# Side-chain substitutions at the interface of a nanobody and a cupin protein

The target is a quercetin dioxygenase-like cupin family protein from Streptosporangiaceae.

Target sequence: MGDEGEPISFLGRRLPAAFELHVVVVAPGGVHAYDGAEWRDAIVLVEHGVIELVYSAGGGRVCETGDVMWLDGLPVRAMRNTRDEPVVLVAVSRRDADRA

The binder is a 126-residue nanobody (VHH), numbered sequentially rather than by an antibody scheme.

Starting sequence: QVQLVESGGGLVQPGGSLRLSCAASGFNFELTIMNWVRQPPGKGLEWVSGILIPLDYTTYADSVEGRFTIIRDNDKKMVYLQMTSLKTEDTAVYYCAKDKDEGSLKGPPDSGFDSEGQGTQVTVSS

Structure prediction before any mutation:
Amino acid sequence: MGDEGEPISFLGRRLPAAFELHVVVVAPGGVHAYDGAEWRDAIVLVEHGVIELVYSAGGGRVCETGDVMWLDGLPVRAMRNTRDEPVVLVAVSRRDADRA
Amino acid sequence: QVQLVESGGGLVQPGGSLRLSCAASGFNFELTIMNWVRQPPGKGLEWVSGILIPLDYTTYADSVEGRFTIIRDNDKKMVYLQMTSLKTEDTAVYYCAKDKDEGSLKGPPDSGFDSEGQGTQVTVSS
């Protein structure tokens, strides 16, 4: 019997100063073009809704609220919301002060 | 065309209250991040508060937390800033601002502000 507690959420957490938070909203029926640089070195959480990662060669993967993703190196071309409510994605990454 | 129209400013005594309104049109209000920013006399823009409209998730600058409340009304496409316990330091022109399609909830939008309105003046004075 699994724990039916609250899904993981980054929005209510205090992050260490070395990290920053980036929010993306994908409209119902919408498509967000994938820019690998936007998601590089980030832990990505589906904060709300259900999103499909669309792969360059075809096919995809459905990610649900509470799913945590590491997208570096994956052949994603788009993130698609096929449902009738918005999707909220939250990415946490290290601030650029120490990176190129 | 994006339009943001601020209203509700005025002259108020320290300790007083005021509610600012922002009427929004020309974009999908329910899917955006909205902000209040202010410009004190002779100073640059200062971020005040933000709201992730789809989830009603609100954030505040340290200087206003506990005194100001950002509120949405999806039916009217309005954002409000309920201000209480006002201080002379809160004197500023207040602007509402739409983030770009993605953004930070804890600071000014990177793309700058699309508000072409006048803002609304809040003056806190004895």

The site centres on the target strand from E20 to V25, which ends in three valines. Around it lie strand residues H32, E47, H48 and V88, the helical residue E38, and loops carrying L11 to R14, A27, P28 and P86.

All structures and outcomes here are predictions from a structural model, plausible but unmeasured. Each variant is built on and compared with the template, meaning the best design so far.

## 1. E102→S/K106→D

Of the two, the starting design and the E102→S/K106→D variant, the better predicted binder is the variant. Binder E102 lies against target H22 and V24 and hydrogen-bonds to H32, but it also sits near the like charge of E38. Serine keeps only the V24 contact and removes that charge. At binder position 106, a lysine that grazes target R13 gives way to an aspartate that forms a salt bridge with target R95. Either electrostatic change could account for the gain, and both substitutions are carried forward.

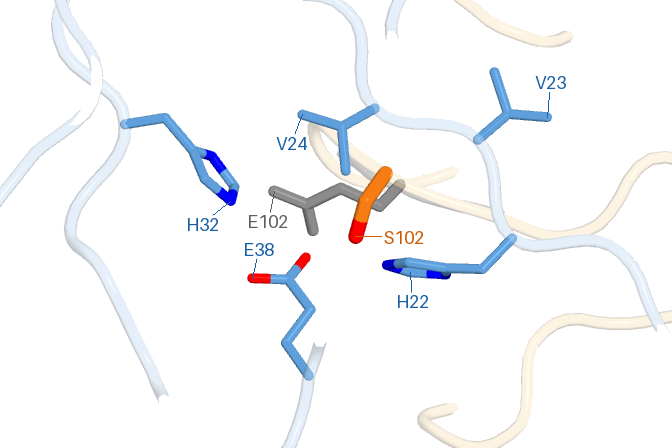
E102→S beside target H22, V24, H32 and E38, with the old side chain in gray, the new one in orange and target residues in blue. Each close-up shows one of several predicted models, with close polar atoms joined by dashes; the discussion ignores those that don't recur across predictions.

## 2. S102→F

Following S102→F, the complex is predicted to be less stable. Phenylalanine keeps the serine's contact with target V24 and also reaches H22 and E38. The added contact may carry a cost, since a nonpolar ring can shield a carboxylate from water. S102 is retained.

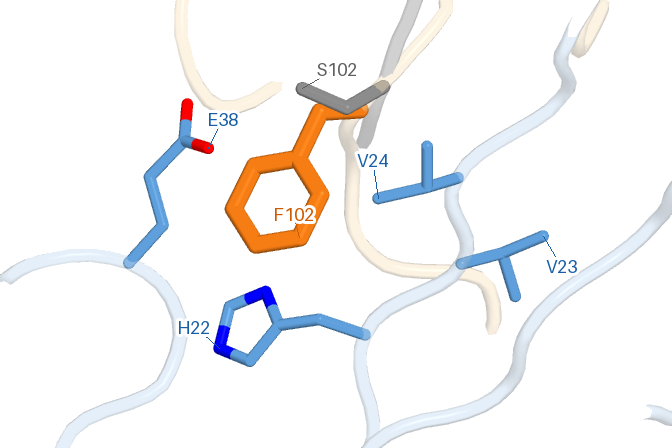
S102→F with target H22, V23, V24 and E38.

## 3. L52→F

Predicted affinity after L52→F stands far below that of the template. Binder L52 rests on target V23, a hydrophobic pairing on the central strand. With phenylalanine, the model cannot place the binder reliably, which suggests that the space suits a branched aliphatic chain better than a rigid ring. L52 stays.

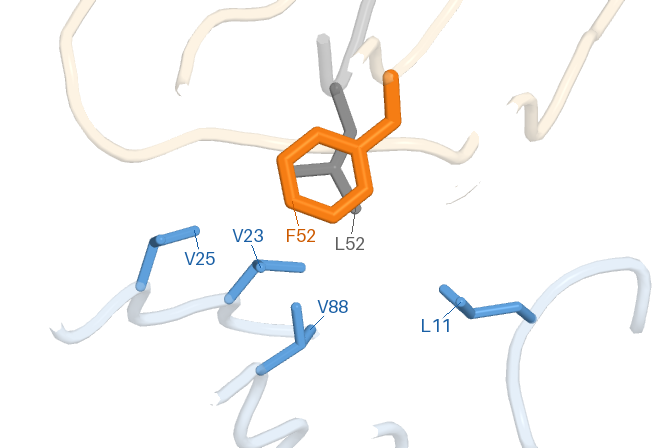
L52→F with target L11, V23, V25 and V88.

## 4. L55→R/G103→Q

With L55→R/G103→Q in place, modelled binding is much weaker than for the template. Binder L55 normally covers target H48 and V88, while the backbone of binder G103 hydrogen-bonds to that of target V23. The variant has no dependable binding geometry. A charge on the hydrophobic contact or a side chain at the backbone pairing could each be responsible, and neither substitution is kept.

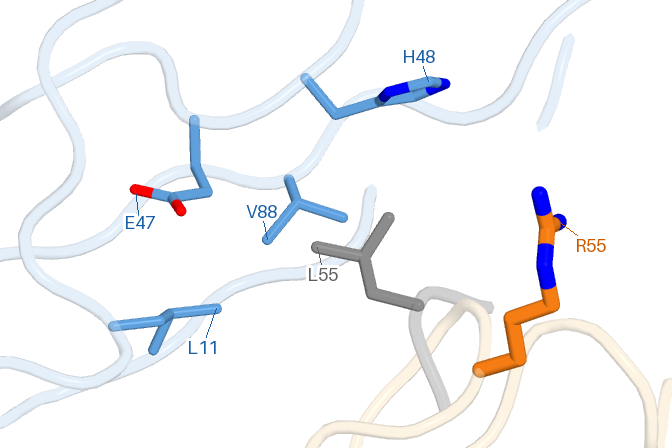
L55→R, with the variant laid onto the template's pose, beside target L11, E47, H48 and V88.

## 5. Y57→R

Following Y57→R, the modelled complex shows essentially unchanged binding. Binder Y57 lies against target loop residues L11 and G12 and hydrogen-bonds to the G12 backbone. Arginine retains only the L11 contact, perhaps through its aliphatic stem, and binder L105 loses contact with target V23. These losses appear tolerable, but the template keeps Y57.

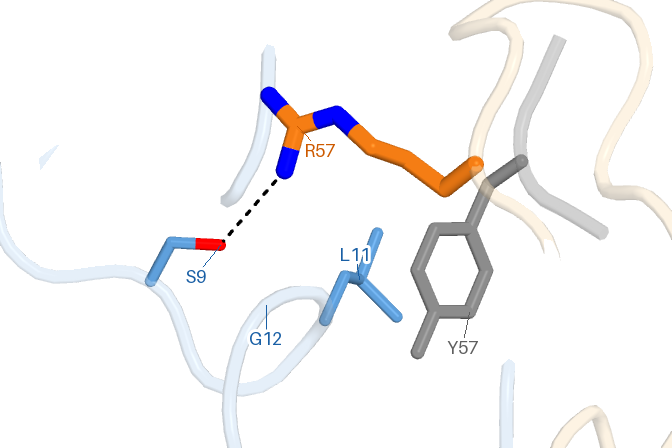
Y57→R with target S9, L11 and G12.

## 6. D106→Y

Between the template and the D106→Y variant, the model favors the variant. The salt bridge to target R95 is lost, and tyrosine instead leans on target L21 and hydrogen-bonds to the backbone of G12. Nonpolar burial plus a hydrogen bond plausibly outweighs an ion pair that must compete with water. This variant becomes the template.

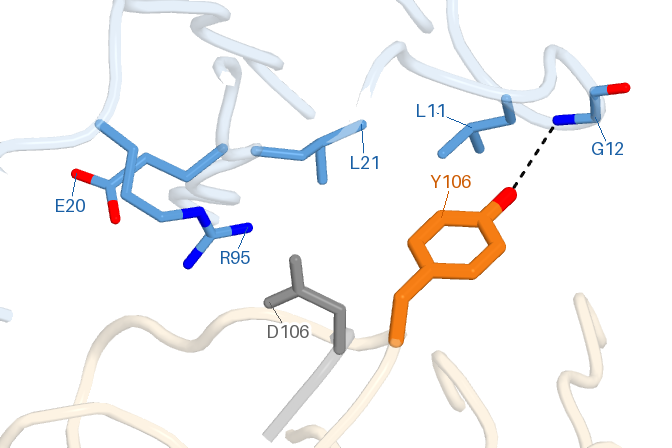
D106→Y with target G12, E20, L21 and R95.

## 7. L31→Y

Following L31→Y, the computed complex is more stable. L31, in the binder's first hypervariable loop, contacts target V25, A27, P28 and P86. Tyrosine gives up V25 and keeps the three loop residues. Aromatic rings often stack well against proline, which may explain the gain. Y31 is carried forward.

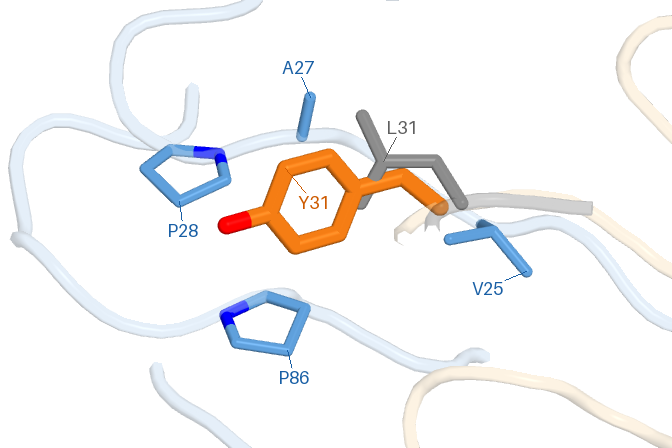
L31→Y with target V25, A27, P28 and P86.

## 8. Y31→W

Expected affinity after Y31→W falls far below that of the template. Tryptophan meets the same target residues as tyrosine, A27, P28 and P86. Elsewhere, however, the template's backbone hydrogen bond between binder D101 and target V25 disappears. The larger ring may shift the binder enough to loosen its pairing with the strand. Y31 remains.

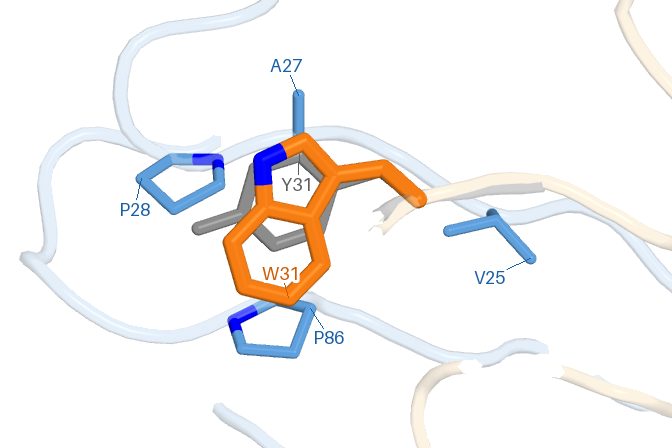
Y31→W with target V25, A27, P28 and P86.

## 9. Y57→F

With Y57→F in place, predicted binding is about the same as for the template. The ring still rests on target L11 and G12, but without the hydroxyl it makes no hydrogen bond to the G12 backbone. That bond therefore seems to contribute little. The template is unchanged.

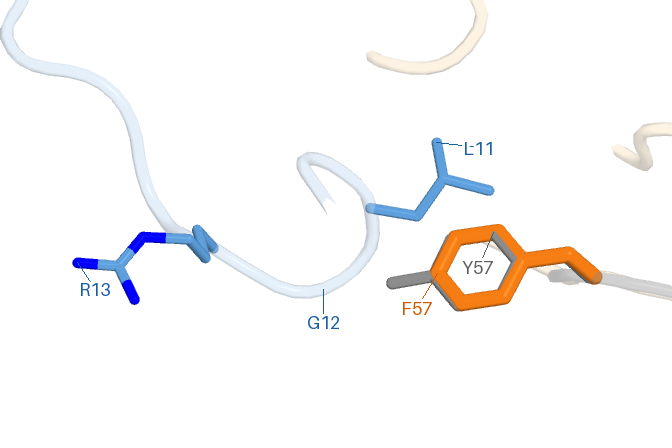
Y57→F with target L11, G12 and R13.

## 10. P54→F

Following P54→F, the complex shows impaired binding in the model. Binder P54 fits against target V25 and P86, whereas phenylalanine keeps P86 and exchanges V25 for H48. Losing contact with the central strand may be the cost, as may losing proline's restraint on the binder loop. P54 is retained.

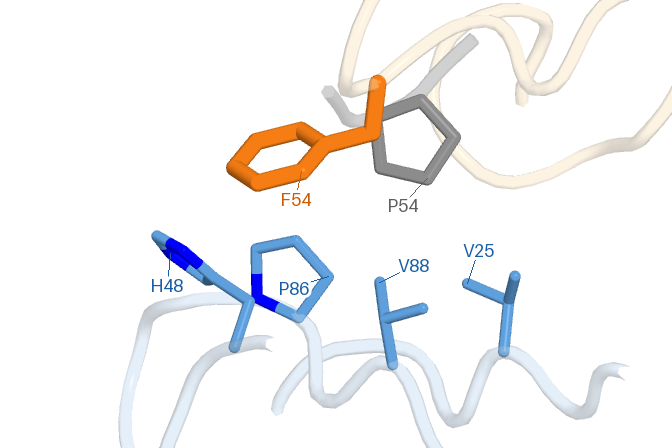
P54→F with target V25, H48, P86 and V88.

## 11. Y57→G/G103→N

Of the template and the Y57→G/G103→N variant, the template is by far the better predicted binder. Glycine at 57 loses hold of target L11 and G12. Asparagine at 103 touches target H22 but lacks the backbone bond to V23. Binder D101 also loses its bond to target V25, and binder S102 its contact with V24.

New contacts, from binder L52 to target L11 and V88 and from binder Y106 to the target F10 backbone, do not compensate. Disrupted strand pairing is a likely cause, although the two substitutions cannot be separated here. Both are discarded.

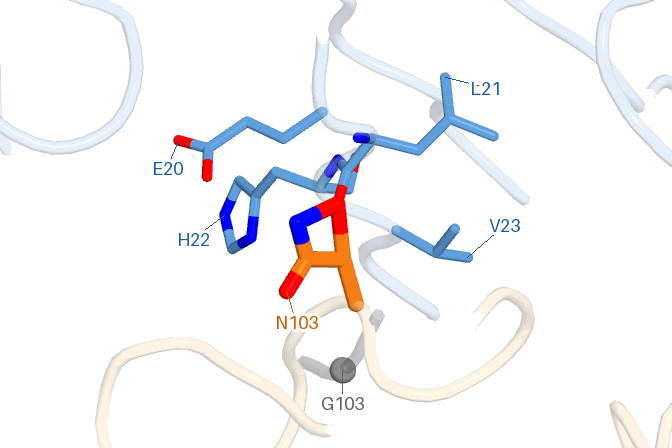
G103→N with target E20, L21, H22 and V23.

## 12. Y57→M

Following Y57→M, the complex is expected to be less stable. Methionine reaches target L11 but loses both the packing and the hydrogen bond at G12. Arginine gives up the same interactions without penalty on an earlier template, so these contacts alone do not explain the decline. Y57 stays.

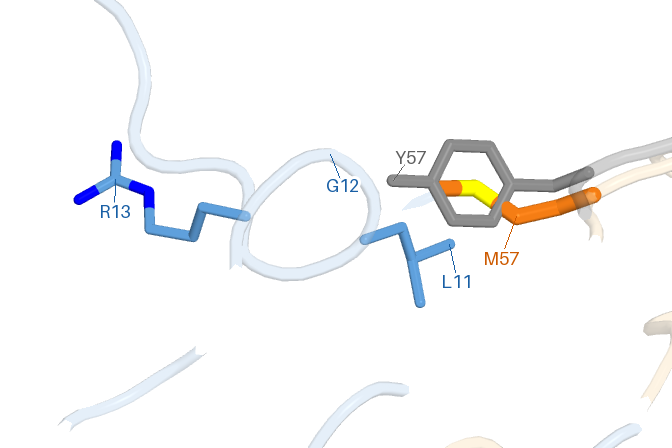
Y57→M with target L11, G12 and R13.

## 13. G103→F

Computed affinity after G103→F stands far below that of the template. The backbone bond from position 103 to target V23 survives, but the neighbouring one from binder D101 to target V25 is lost. Glycine probably permits a close approach or a backbone shape that a bulky residue cannot match. G103 is kept.

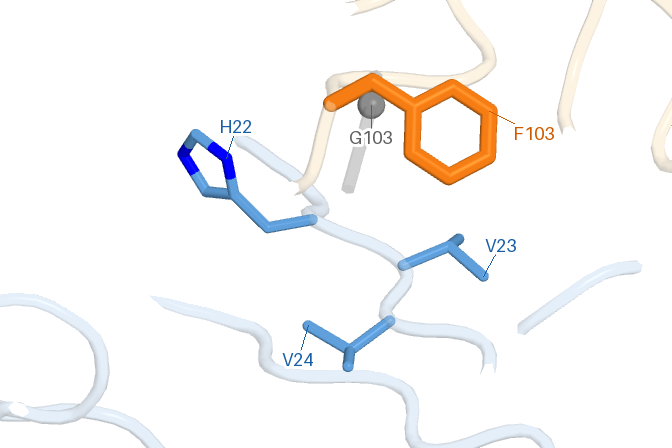
G103→F with target H22, V23 and V24.

## 14. D101→F

With D101→F in place, binding is predicted to be much weaker than for the template. Position 101 still bonds through its backbone to target V25, while binder L105 leaves target V23. Y57→R tolerates that same loss, so the contacts offer no clear explanation. The aspartate may help shape the binder's third hypervariable loop, and it is retained.

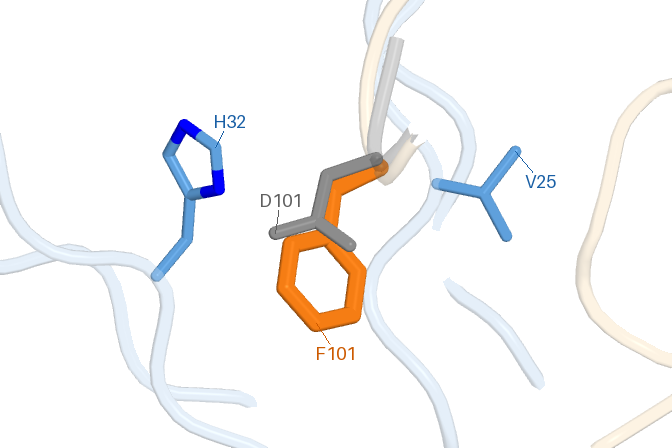
D101→F with target V25 and H32.

## 15. L55→G

Following L55→G, the modelled complex shows severely impaired binding. Glycine removes the side chain that covers target H48 and V88, and the binder's position becomes uncertain. This single substitution points to L55 as important in its own right, through hydrophobic packing or because glycine makes the loop too flexible. The template keeps L55.

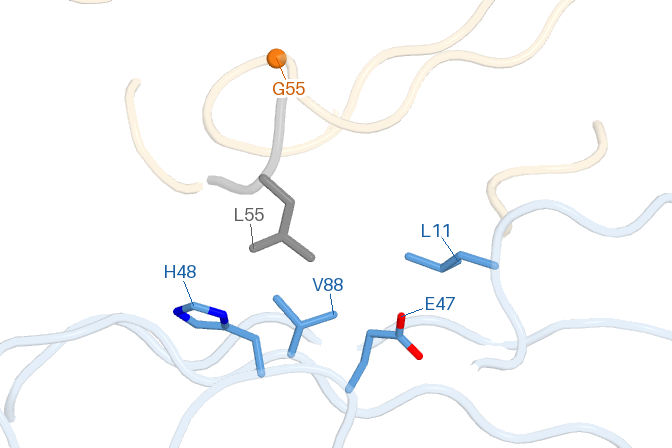
L55→G, with the variant laid onto the template's pose, beside target L11, E47, H48 and V88.

## 16. L52→W

Between the template and the L52→W variant, the prediction strongly favors the template. Replacing the leucine that contacts target V23 again leaves no reliable arrangement of the complex. Tryptophan and phenylalanine behave alike, consistent with too little room for an aromatic ring. L52 remains.

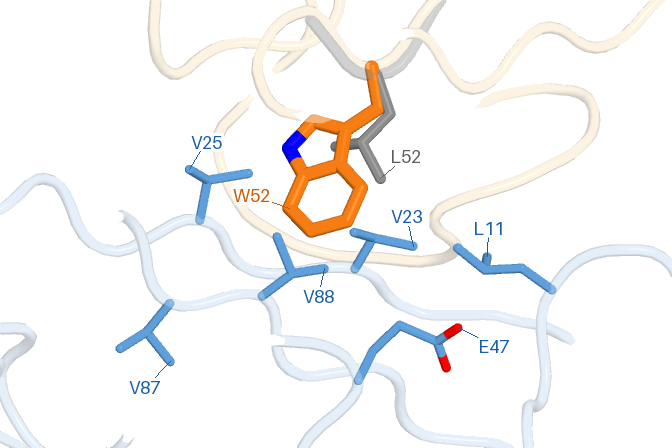
L52→W, with the variant laid onto the template's pose, beside target L11, V23, V25 and V88.

## 17. Y31→V/S102→W

Following Y31→V/S102→W, the predicted complex is far less stable. Valine touches target A27 but no longer reaches P28 or P86. Tryptophan adds target H22 to the V24 contact that serine makes. Lost proline packing and excess bulk at 102 both fit earlier variants, but their shares are unresolved. Neither substitution is adopted.

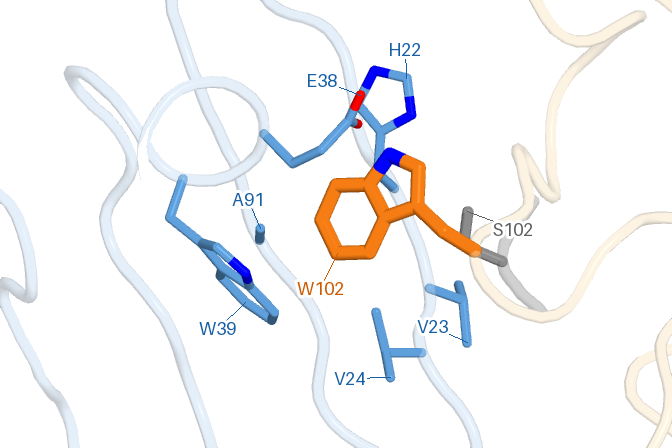
S102→W with target H22, V24, E38 and W39.

## The best design and what the target favors

The best design is variant 7, which carries L31→Y/E102→S/K106→Y relative to the start. It is predicted to bind far better than the starting design, and its interface is modelled with confidence.

Final sequence: QVQLVESGGGLVQPGGSLRLSCAASGFNFEYTIMNWVRQPPGKGLEWVSGILIPLDYTTYADSVEGRFTIIRDNDKKMVYLQMTSLKTEDTAVYYCAKDKDSGSLYGPPDSGFDSEGQGTQVTVSS

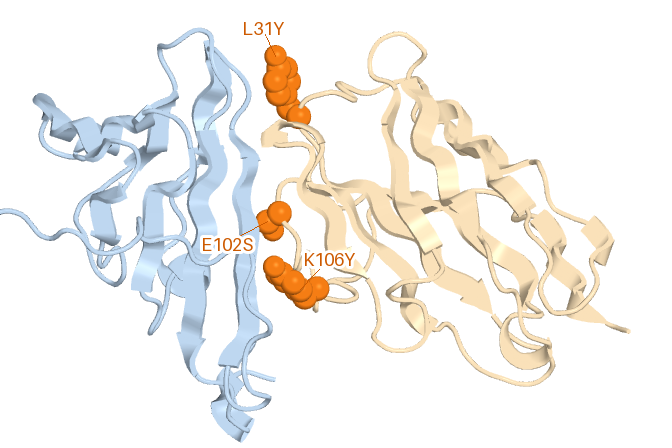
The whole final complex, with the target in pale blue, the binder in pale orange and the side chains that differ from the start as orange spheres.

The predictions favor a binder that pairs its backbone with the target's central strand, through binder D101 to target V25 and binder G103 to target V23, with a small, neutral serine between them. Compact hydrophobic side chains surround this pairing: binder I33, L52 and L105 on target V23, binder P54 on target V25 and P86, and binder L55 on target H48 and V88. Binder D62 adds a salt bridge to target R14, though no variant tests it.

Tyrosine is favored at binder position 31, against the target's prolines, and at 106, against target L21. Binder position 57 accepts tyrosine, phenylalanine or, on an earlier template, arginine, but does less well with methionine. The predictions argue against aromatic residues at binder positions 52, 54 and 101 to 103, against tryptophan at 31, and against removing the leucine side chain at 55.